Q: A tyrosine sits on a helix in the middle of this site, with a second one turn away. The target is a PadR family transcriptional regulator from Bacteroidota, with this sequence: MTVISNQLYSGSLKTIVLKLLKEEGPVHGYALTRRVEEITGGKIKLTYGALYPILHKLEQEKAVVTTTGIHNNRTRVYYSLTPKGESVAVSKINELREFIESLQKIIEPQAGLNYA

The starting design is a 94-residue minibinder: EETYLVTARDENGNPLKVHISILGENQYAYSITDGDEDFEDDDIYAVVMKDENGDLIIYYPDDNLRMQAVKVELGKTYSIRVKGQTVTVTVERQ

This is the structural model for those sequences.
Amino acid sequence: MTVISNQLYSGSLKTIVLKLLKEEGPVHGYALTRRVEEITGGKIKLTYGALYPILHKLEQEKAVVTTTGIHNNRTRVYYSLTPKGESVAVSKINELREFIESLQKIIEPQAGLNYA
Amino acid sequence: EETYLVTARDENGNPLKVHISILGENQYAYSITDGDEDFEDDDIYAVVMKDENGDLIIYYPDDNLRMQAVKVELGKTYSIRVKGQTVTVTVERQ
Repeated sequence: MTVISNQLYSGSLKTIVLKLLKEEGPVHGYALTRRVEEITGGKIKLTYGALYPILHKLEQEKAVVTTTGIHNNRTRVYYSLTPKGESVAVSKINELREFIESLQKIIEPQAGLNYA
Repeated sequence: EETYLVTARDENGNPLKVHISILGENQYAYSITDGDEDFEDDDIYAVVMKDENGDLIIYYPDDNLRMQAVKVELGKTYSIRVKGQTVTVTVERQ
């Protein structure tokens, strides 16, 4: 498929943020952007432009809370999942995994075939 | 394709930097920062971008550490409290 779907990309970013918060939180925003780039080899970029709207929405849904810490004599904001956010994260991660597994069955080449 | 001129100043009136990120087809984010191109989140004051309704929004963490979203009217200057200081933001059509 050569058609780009921004709708799928947007939904995947929110689930990715939830997963990282679940497994690595509390975490600050820089760490989130760095982890996405590190895990995907730079193929998916979670910029602050995408991150801030996602965090705002998750706070509105009561899935995320912020806490503070001191880093280099400055206040630094960390993000954590609430108990509700933990439940949402599990649900969204499982849904995305099932979607990816289903797509893989459709587009995966048969054994011995190679698509370039 | 709509582009905007985003200007911001710190509480002393000094210009803050604005970095433009491409998030997708015809989707731009304007990150207001005091850092260079290798900046970290500690250098970010706010982000300006369109929401899903096409409205321009200023996103920023306020002094209570809540992520705020303020709808933008072009040409109007907004004062926001972020990182313990008052920052002004103006967005104009380019």

What kind of evidence do we have?

A: Every structure and binding outcome here is computed, and none is measured. Each step is compared with the parent, the best design so far.

Q: What would you anticipate from changing the binder's valine 47 to tyrosine and alanine 69 to tyrosine?

A: A predicted decline. Both put large rings on strands, but neither parent nor variant has a reliable placement on the target, so contacts cannot explain it.

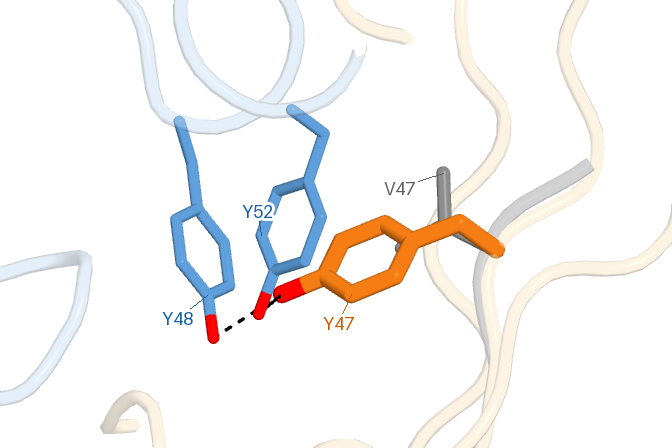
Valine 47 to tyrosine near target Tyr48 and Tyr52, with the parent overlaid on the new pose, the old side chain gray, the new one orange and target residues blue. Dashes in these pictures mark polar contacts in a single prediction; the discussion ignores those that don't recur across predictions.

Q: Is methionine 67 to asparagine enhancing, neutral or detrimental?

A: Detrimental, by prediction. A flexible, nonpolar strand residue becomes short and polar, and the binding arrangement stays uncertain.

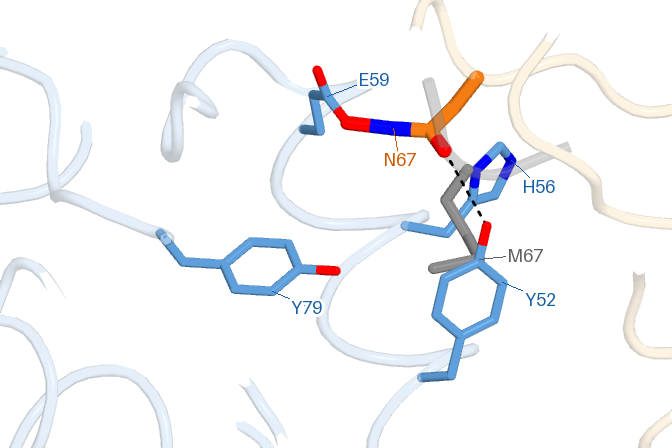
Methionine 67 to asparagine, with target Tyr52, His56, Glu59 and Tyr79.

Q: Which way does binding move with tyrosine 59 to glutamate and leucine 65 to proline?

A: Downward, as modelled. Proline generally suits strands poorly, but there is no trustworthy pose, and neither change is tested alone.

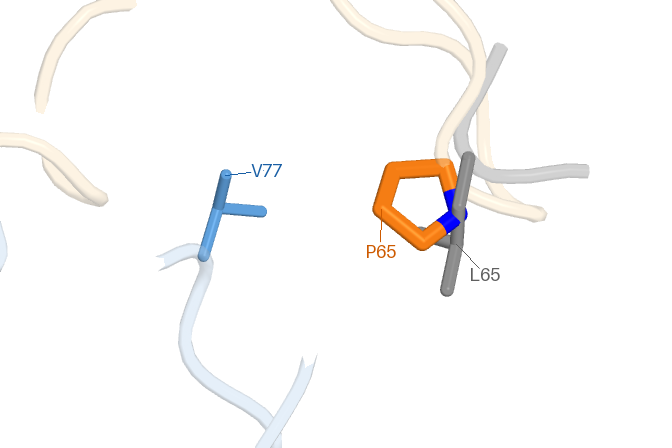
Leucine 65 to proline near target Val77, with the parent overlaid on the new pose.

Q: How do you rate glutamate 40 to valine with methionine 67 to glutamine?

A: The pair is predicted to hurt. A loop loses a charge and a strand gains polarity, with the docking still too uncertain to say why that matters.

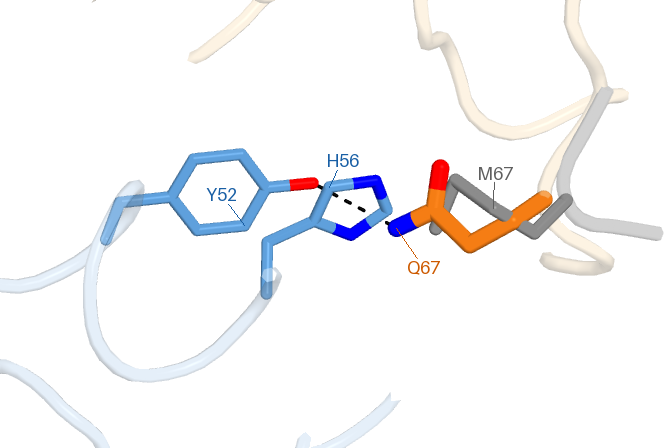
Methionine 67 to glutamine near target Tyr52 and His56, with the parent overlaid on the new pose.

Q: Would phenylalanine 39 to proline make the binder better?

A: Probably, yes, and it is carried forward. The binder now has a credible predicted pose, with Pro39 grazing target Tyr30 and Tyr48. Such light contact suggests that proline acts by shaping its loop.

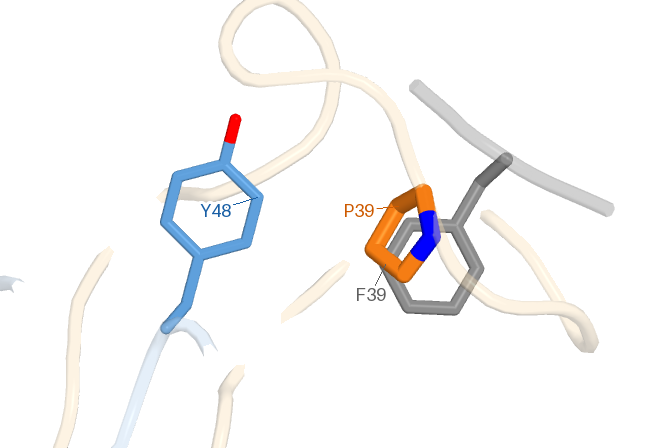
Phenylalanine 39 to proline, with target Tyr48.

Q: What do you expect from serine 21 to glutamate with methionine 49 to alanine?

A: A large predicted improvement, and both strand changes stay. Binder Ser21 has no consistent partner, whereas Glu21 hydrogen-bonds to target Thr47 and the backbone of Gly49. Binder Met49 lies against target Gly49 and Pro53, while Ala49 only brushes Pro53. The smaller residue may let the sheet settle as glutamate anchors it, though this step cannot divide the credit.

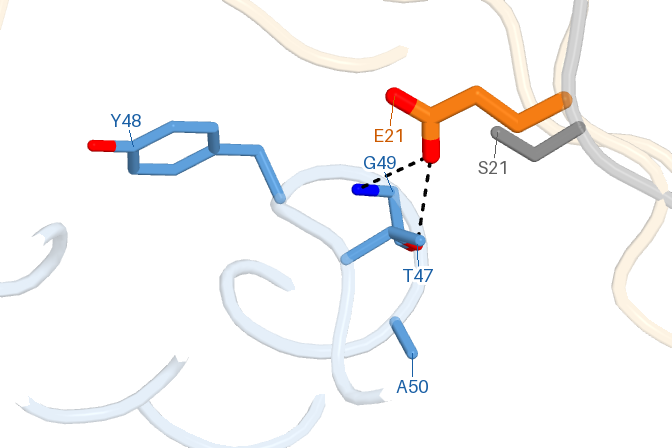
Serine 21 to glutamate, with target Thr47, Tyr48, Gly49 and Ala50.

Q: How would you classify glutamate 52 to tyrosine?

A: Detrimental to predicted affinity. The binder's loop residue Glu52 forms a salt bridge with target Lys57, and tyrosine finds no lasting contact. Binder Glu40 also leaves target Tyr30. Losing the charge pair is a plausible cause.

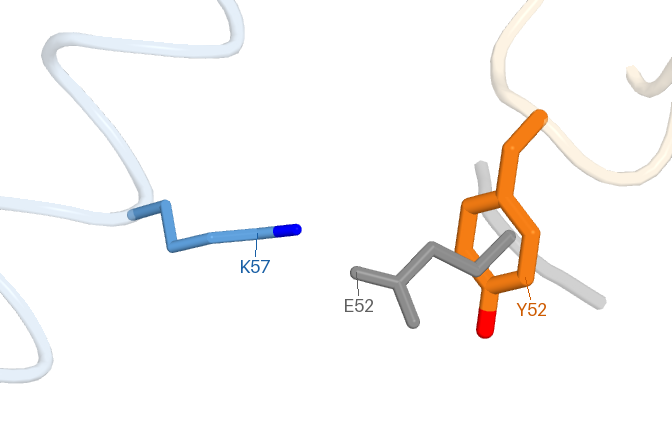
Glutamate 52 to tyrosine, with target Lys57.

Q: In which direction does proline 61 to lysine take binding?

A: Upward in the prediction, giving a new parent. Either strand residue rests against target Tyr52, but elsewhere binder Pro39 gains a backbone hydrogen bond to target Tyr48, and binder Asp41 now touches and hydrogen-bonds to target Tyr52. Removing proline may relax the sheet and help that loop seat.

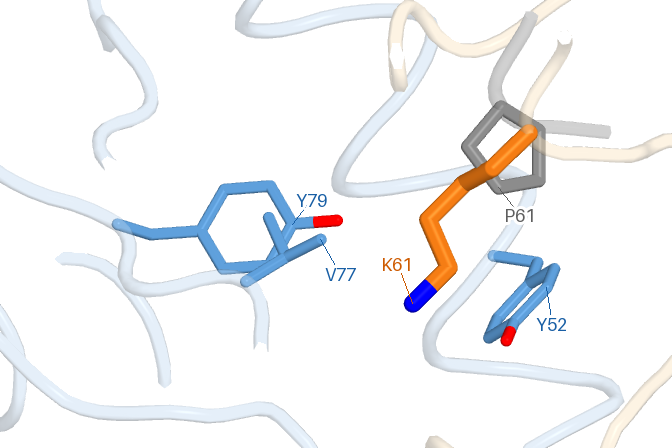
Proline 61 to lysine, with target Tyr52, Val77 and Tyr79.

Q: Does serine 31 to valine with glutamate 40 to isoleucine help, hurt or do neither?

A: It helps, as computed, and both are kept. On its strand, Val31 skims target Tyr48, where serine makes no stable contact. In the loop, Ile40 retains glutamate's packing against target Tyr30 but gives up its salt bridge to Arg76.

Binder Glu21 trades its hydrogen bond with target Thr47 for one to the backbone of Tyr48, also packing there, and binder Asp34 pairs with target Arg74. Binder Ala29 and Asp38 lose their respective contacts with target Gly49 and Tyr30. Nonpolar side chains may suit these tyrosine rings, but the two effects are not separated.

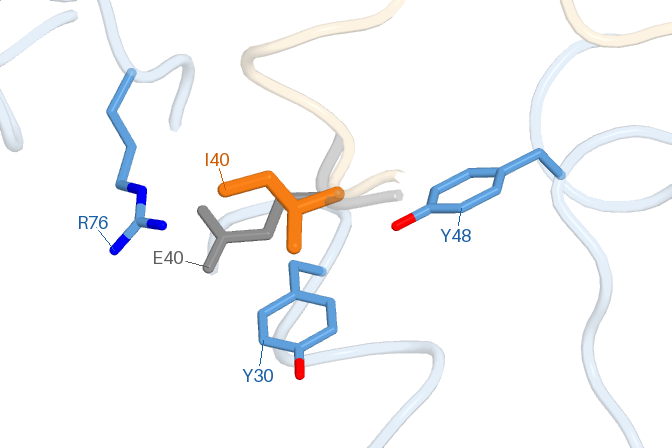
Glutamate 40 to isoleucine, with target Tyr30, Tyr48 and Arg76.

Q: Would valine 31 to serine with isoleucine 44 to methionine improve things?

A: Probably not; the prediction looks worse. Binder position 31 still skims target Tyr48, and loop residue Met44 meets target Tyr48 and Tyr52 as isoleucine does. Binder Leu23 gains contact with target Thr47, but Pro39 loses its backbone bond to the target, perhaps reflecting a shifted loop. Either change could be responsible.

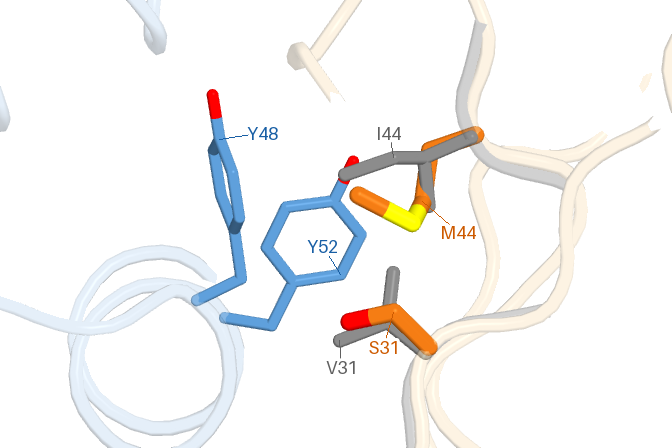
Isoleucine 44 to methionine and valine 31 to serine, with target Tyr48 and Tyr52.

Q: What outcome would you anticipate for glutamate 21 to phenylalanine?

A: A steep predicted decline. The ring keeps contact with target Thr47 but cannot make glutamate's hydrogen bonds to the backbone of Tyr48 and Gly49. These lie at the start of a helix, where exposed amide groups generally welcome a negative charge. Other packing rearranges, and binder Asp34 loses target Arg74.

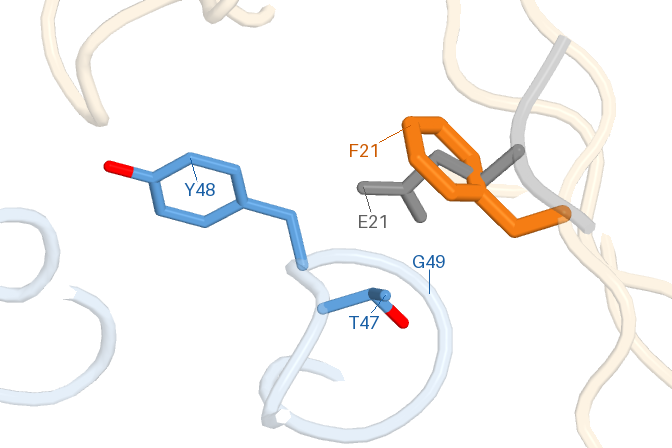
Glutamate 21 to phenylalanine, with target Thr47, Tyr48 and Gly49.

Q: Enhancing, neutral or detrimental: methionine 67 to tyrosine?

A: Detrimental, as modelled. Binder Met67 nestles against target Tyr52, Leu55 and His56, with its backbone bonded to Glu59. Tyrosine keeps all that, adds packing against target Glu59 and Tyr79, and hydrogen-bonds to the latter. The contacts do not explain the decline.

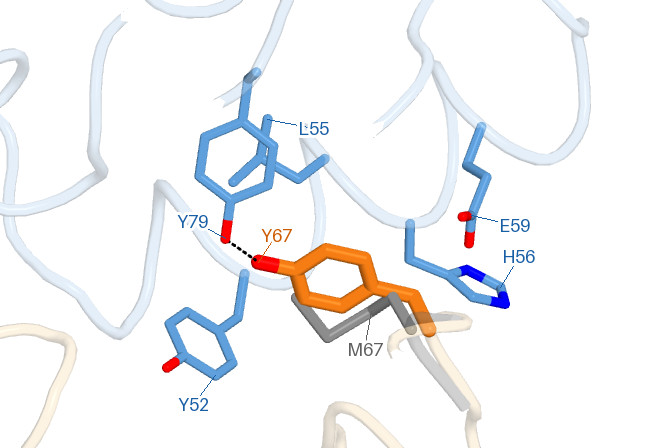
Methionine 67 to tyrosine, with target Tyr52, Leu55, His56, Glu59 and Tyr79.

Q: Where does binding go with aspartate 42 to glutamine?

A: Downward, by prediction. This loop position still lies against target Arg76, but its salt bridge becomes a hydrogen bond. Binder Asp38 and Lys61 gain contacts while Asp34 and Asp41 lose some. The target's arginine probably prefers a charged partner.

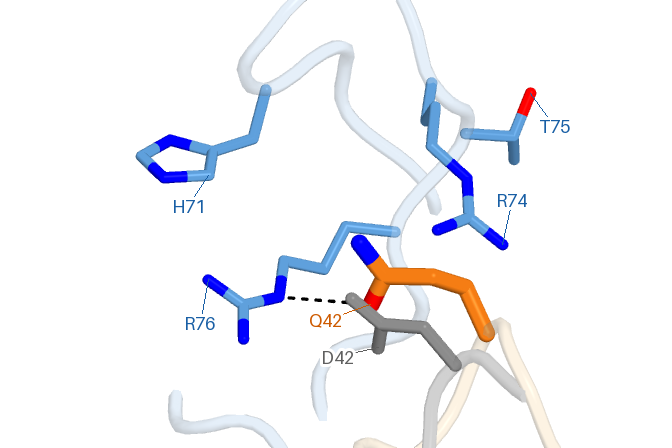
Aspartate 42 to glutamine, with target His71, Arg74, Thr75 and Arg76.

Q: How does proline 39 to tryptophan rate?

A: Neutral in the prediction, so proline stays. A backbone hydrogen bond to target Tyr48 gives way to packing against the same residue, possibly an even trade. Proline's rigidity thus seems dispensable in this parent.

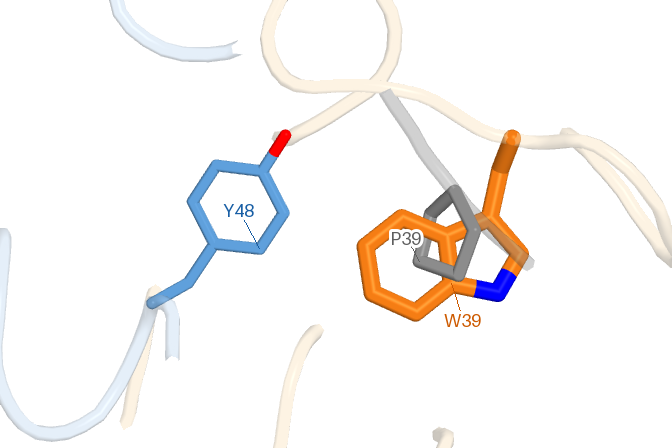
Proline 39 to tryptophan, with target Tyr48.

Q: Would glutamine 27 to phenylalanine with aspartate 41 to lysine make a better binder?

A: Probably not; it is predicted to be far worse. Strand position 27 loses its faint touch on target Asn6. In the loop, Asp41 fits against target Gly29, Tyr30 and Tyr48, bonds to Tyr48 through its own backbone, and hydrogen-bonds to Tyr52. Lysine keeps only Tyr30. Binder Glu21 also loses its bonds to the target backbone, although binder Asn26 and Tyr28 gain contacts. Disruption of that polar network is a likely cause, but neither change is isolated.

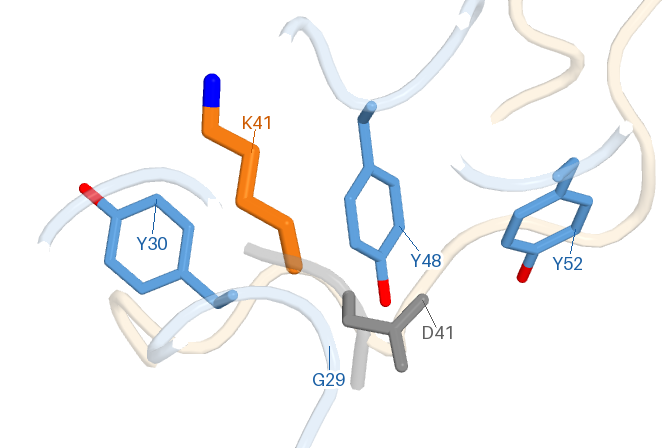
Aspartate 41 to lysine, with target Gly29, Tyr30, Tyr48 and Tyr52.

Q: What should I expect from aspartate 42 to glutamate?

A: Essentially no change in predicted binding, and the parent stands. The longer side chain shifts its packing from target Arg76 to Arg74 but preserves the Arg76 salt bridge. Alongside the glutamine result, this suggests charge matters more than length.

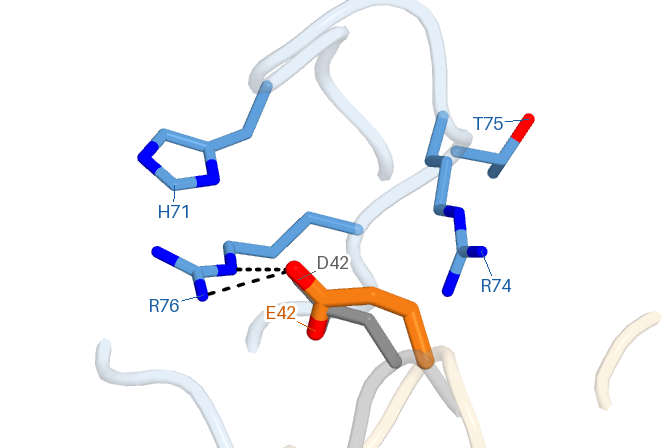
Aspartate 42 to glutamate, with target His71, Arg74, Thr75 and Arg76.

Q: How do you classify glutamate 21 to leucine?

A: Detrimental to computed affinity. Leucine only grazes target Thr47, Tyr48 and Gly49, without glutamate's hydrogen bonds. Binder Leu23 picks up target Thr47, while binder Asp34 loses its salt bridge. As with phenylalanine, a nonpolar group seems a poor match for this helix end.

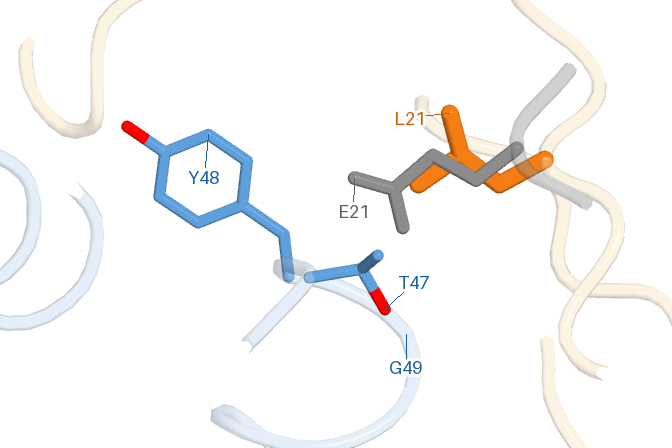
Glutamate 21 to leucine, with target Thr47, Tyr48 and Gly49.

Q: Does glycine 24 to asparagine move binding either way?

A: No shift is predicted, so glycine remains. This strand position goes from brushing target Asn6 to resting against it, and binder Leu23 reaches target Thr47. The extra contact apparently adds little.

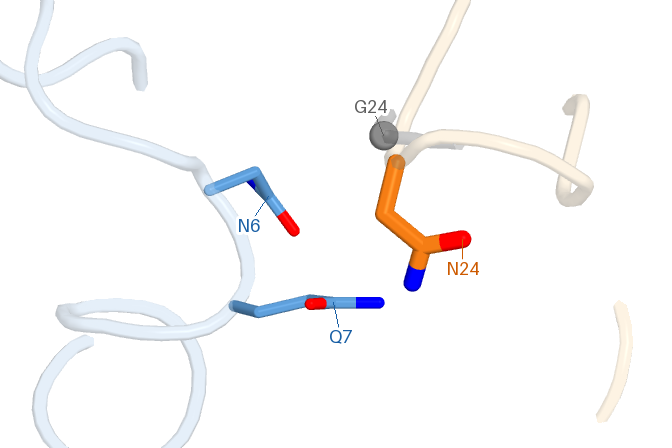
Glycine 24 to asparagine, with target Asn6 and Gln7.

Q: Is leucine 65 to lysine helpful, harmful or neutral?

A: Neutral, as modelled, and it is not kept. Both strand residues lie against target Thr68 and Val77, so lysine's hydrocarbon stem may stand in for leucine.

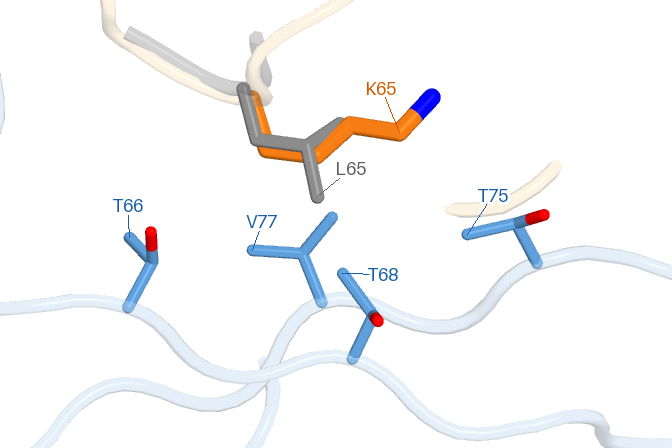
Leucine 65 to lysine, with target Thr66, Thr68, Thr75 and Val77.

Q: Which design comes out best?

A: The one carrying Glu21, Val31, Pro39, Ile40, Ala49 and Lys61. It is predicted to bind far better than the start, with a confidently modelled interface: EETYLVTARDENGNPLKVHIEILGENQYAYVITDGDEDPIDDDIYAVVAKDENGDLIIYYKDDNLRMQAVKVELGKTYSIRVKGQTVTVTVERQ

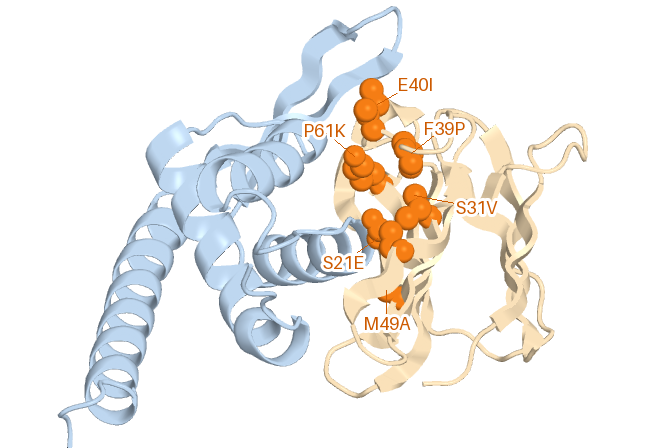
The final complex, with the target pale blue, the binder pale orange and side chains that differ from the start as orange spheres.

Q: What does this target want from a binder?

A: The predictions favor well-placed acidic side chains around a tyrosine-rich patch. Binder Glu21 bonds to the backbone at the start of a target helix, Asp41 sits among the target's tyrosines, and either aspartate or glutamate at 42 pairs with target Arg76. Binder Asp34 and Asp43 meet target Arg74.

For packing, binder Ile40 covers target Tyr30, binder Ile44 and Val47 cover target Tyr48 and Tyr52, and binder Tyr59 and Met67 meet target Tyr52 and His56. The favored design also has a small residue at 49 and lysine rather than proline at 61. Position 39 accepts proline or tryptophan, and 65 accepts leucine or lysine.

The predictions argue against nonpolar residues at binder position 21, removing the negative charge at 42 or 52, and replacing Met67 with asparagine or tyrosine. Reversing the charge at 41 also looks risky, though that evidence comes from a paired change.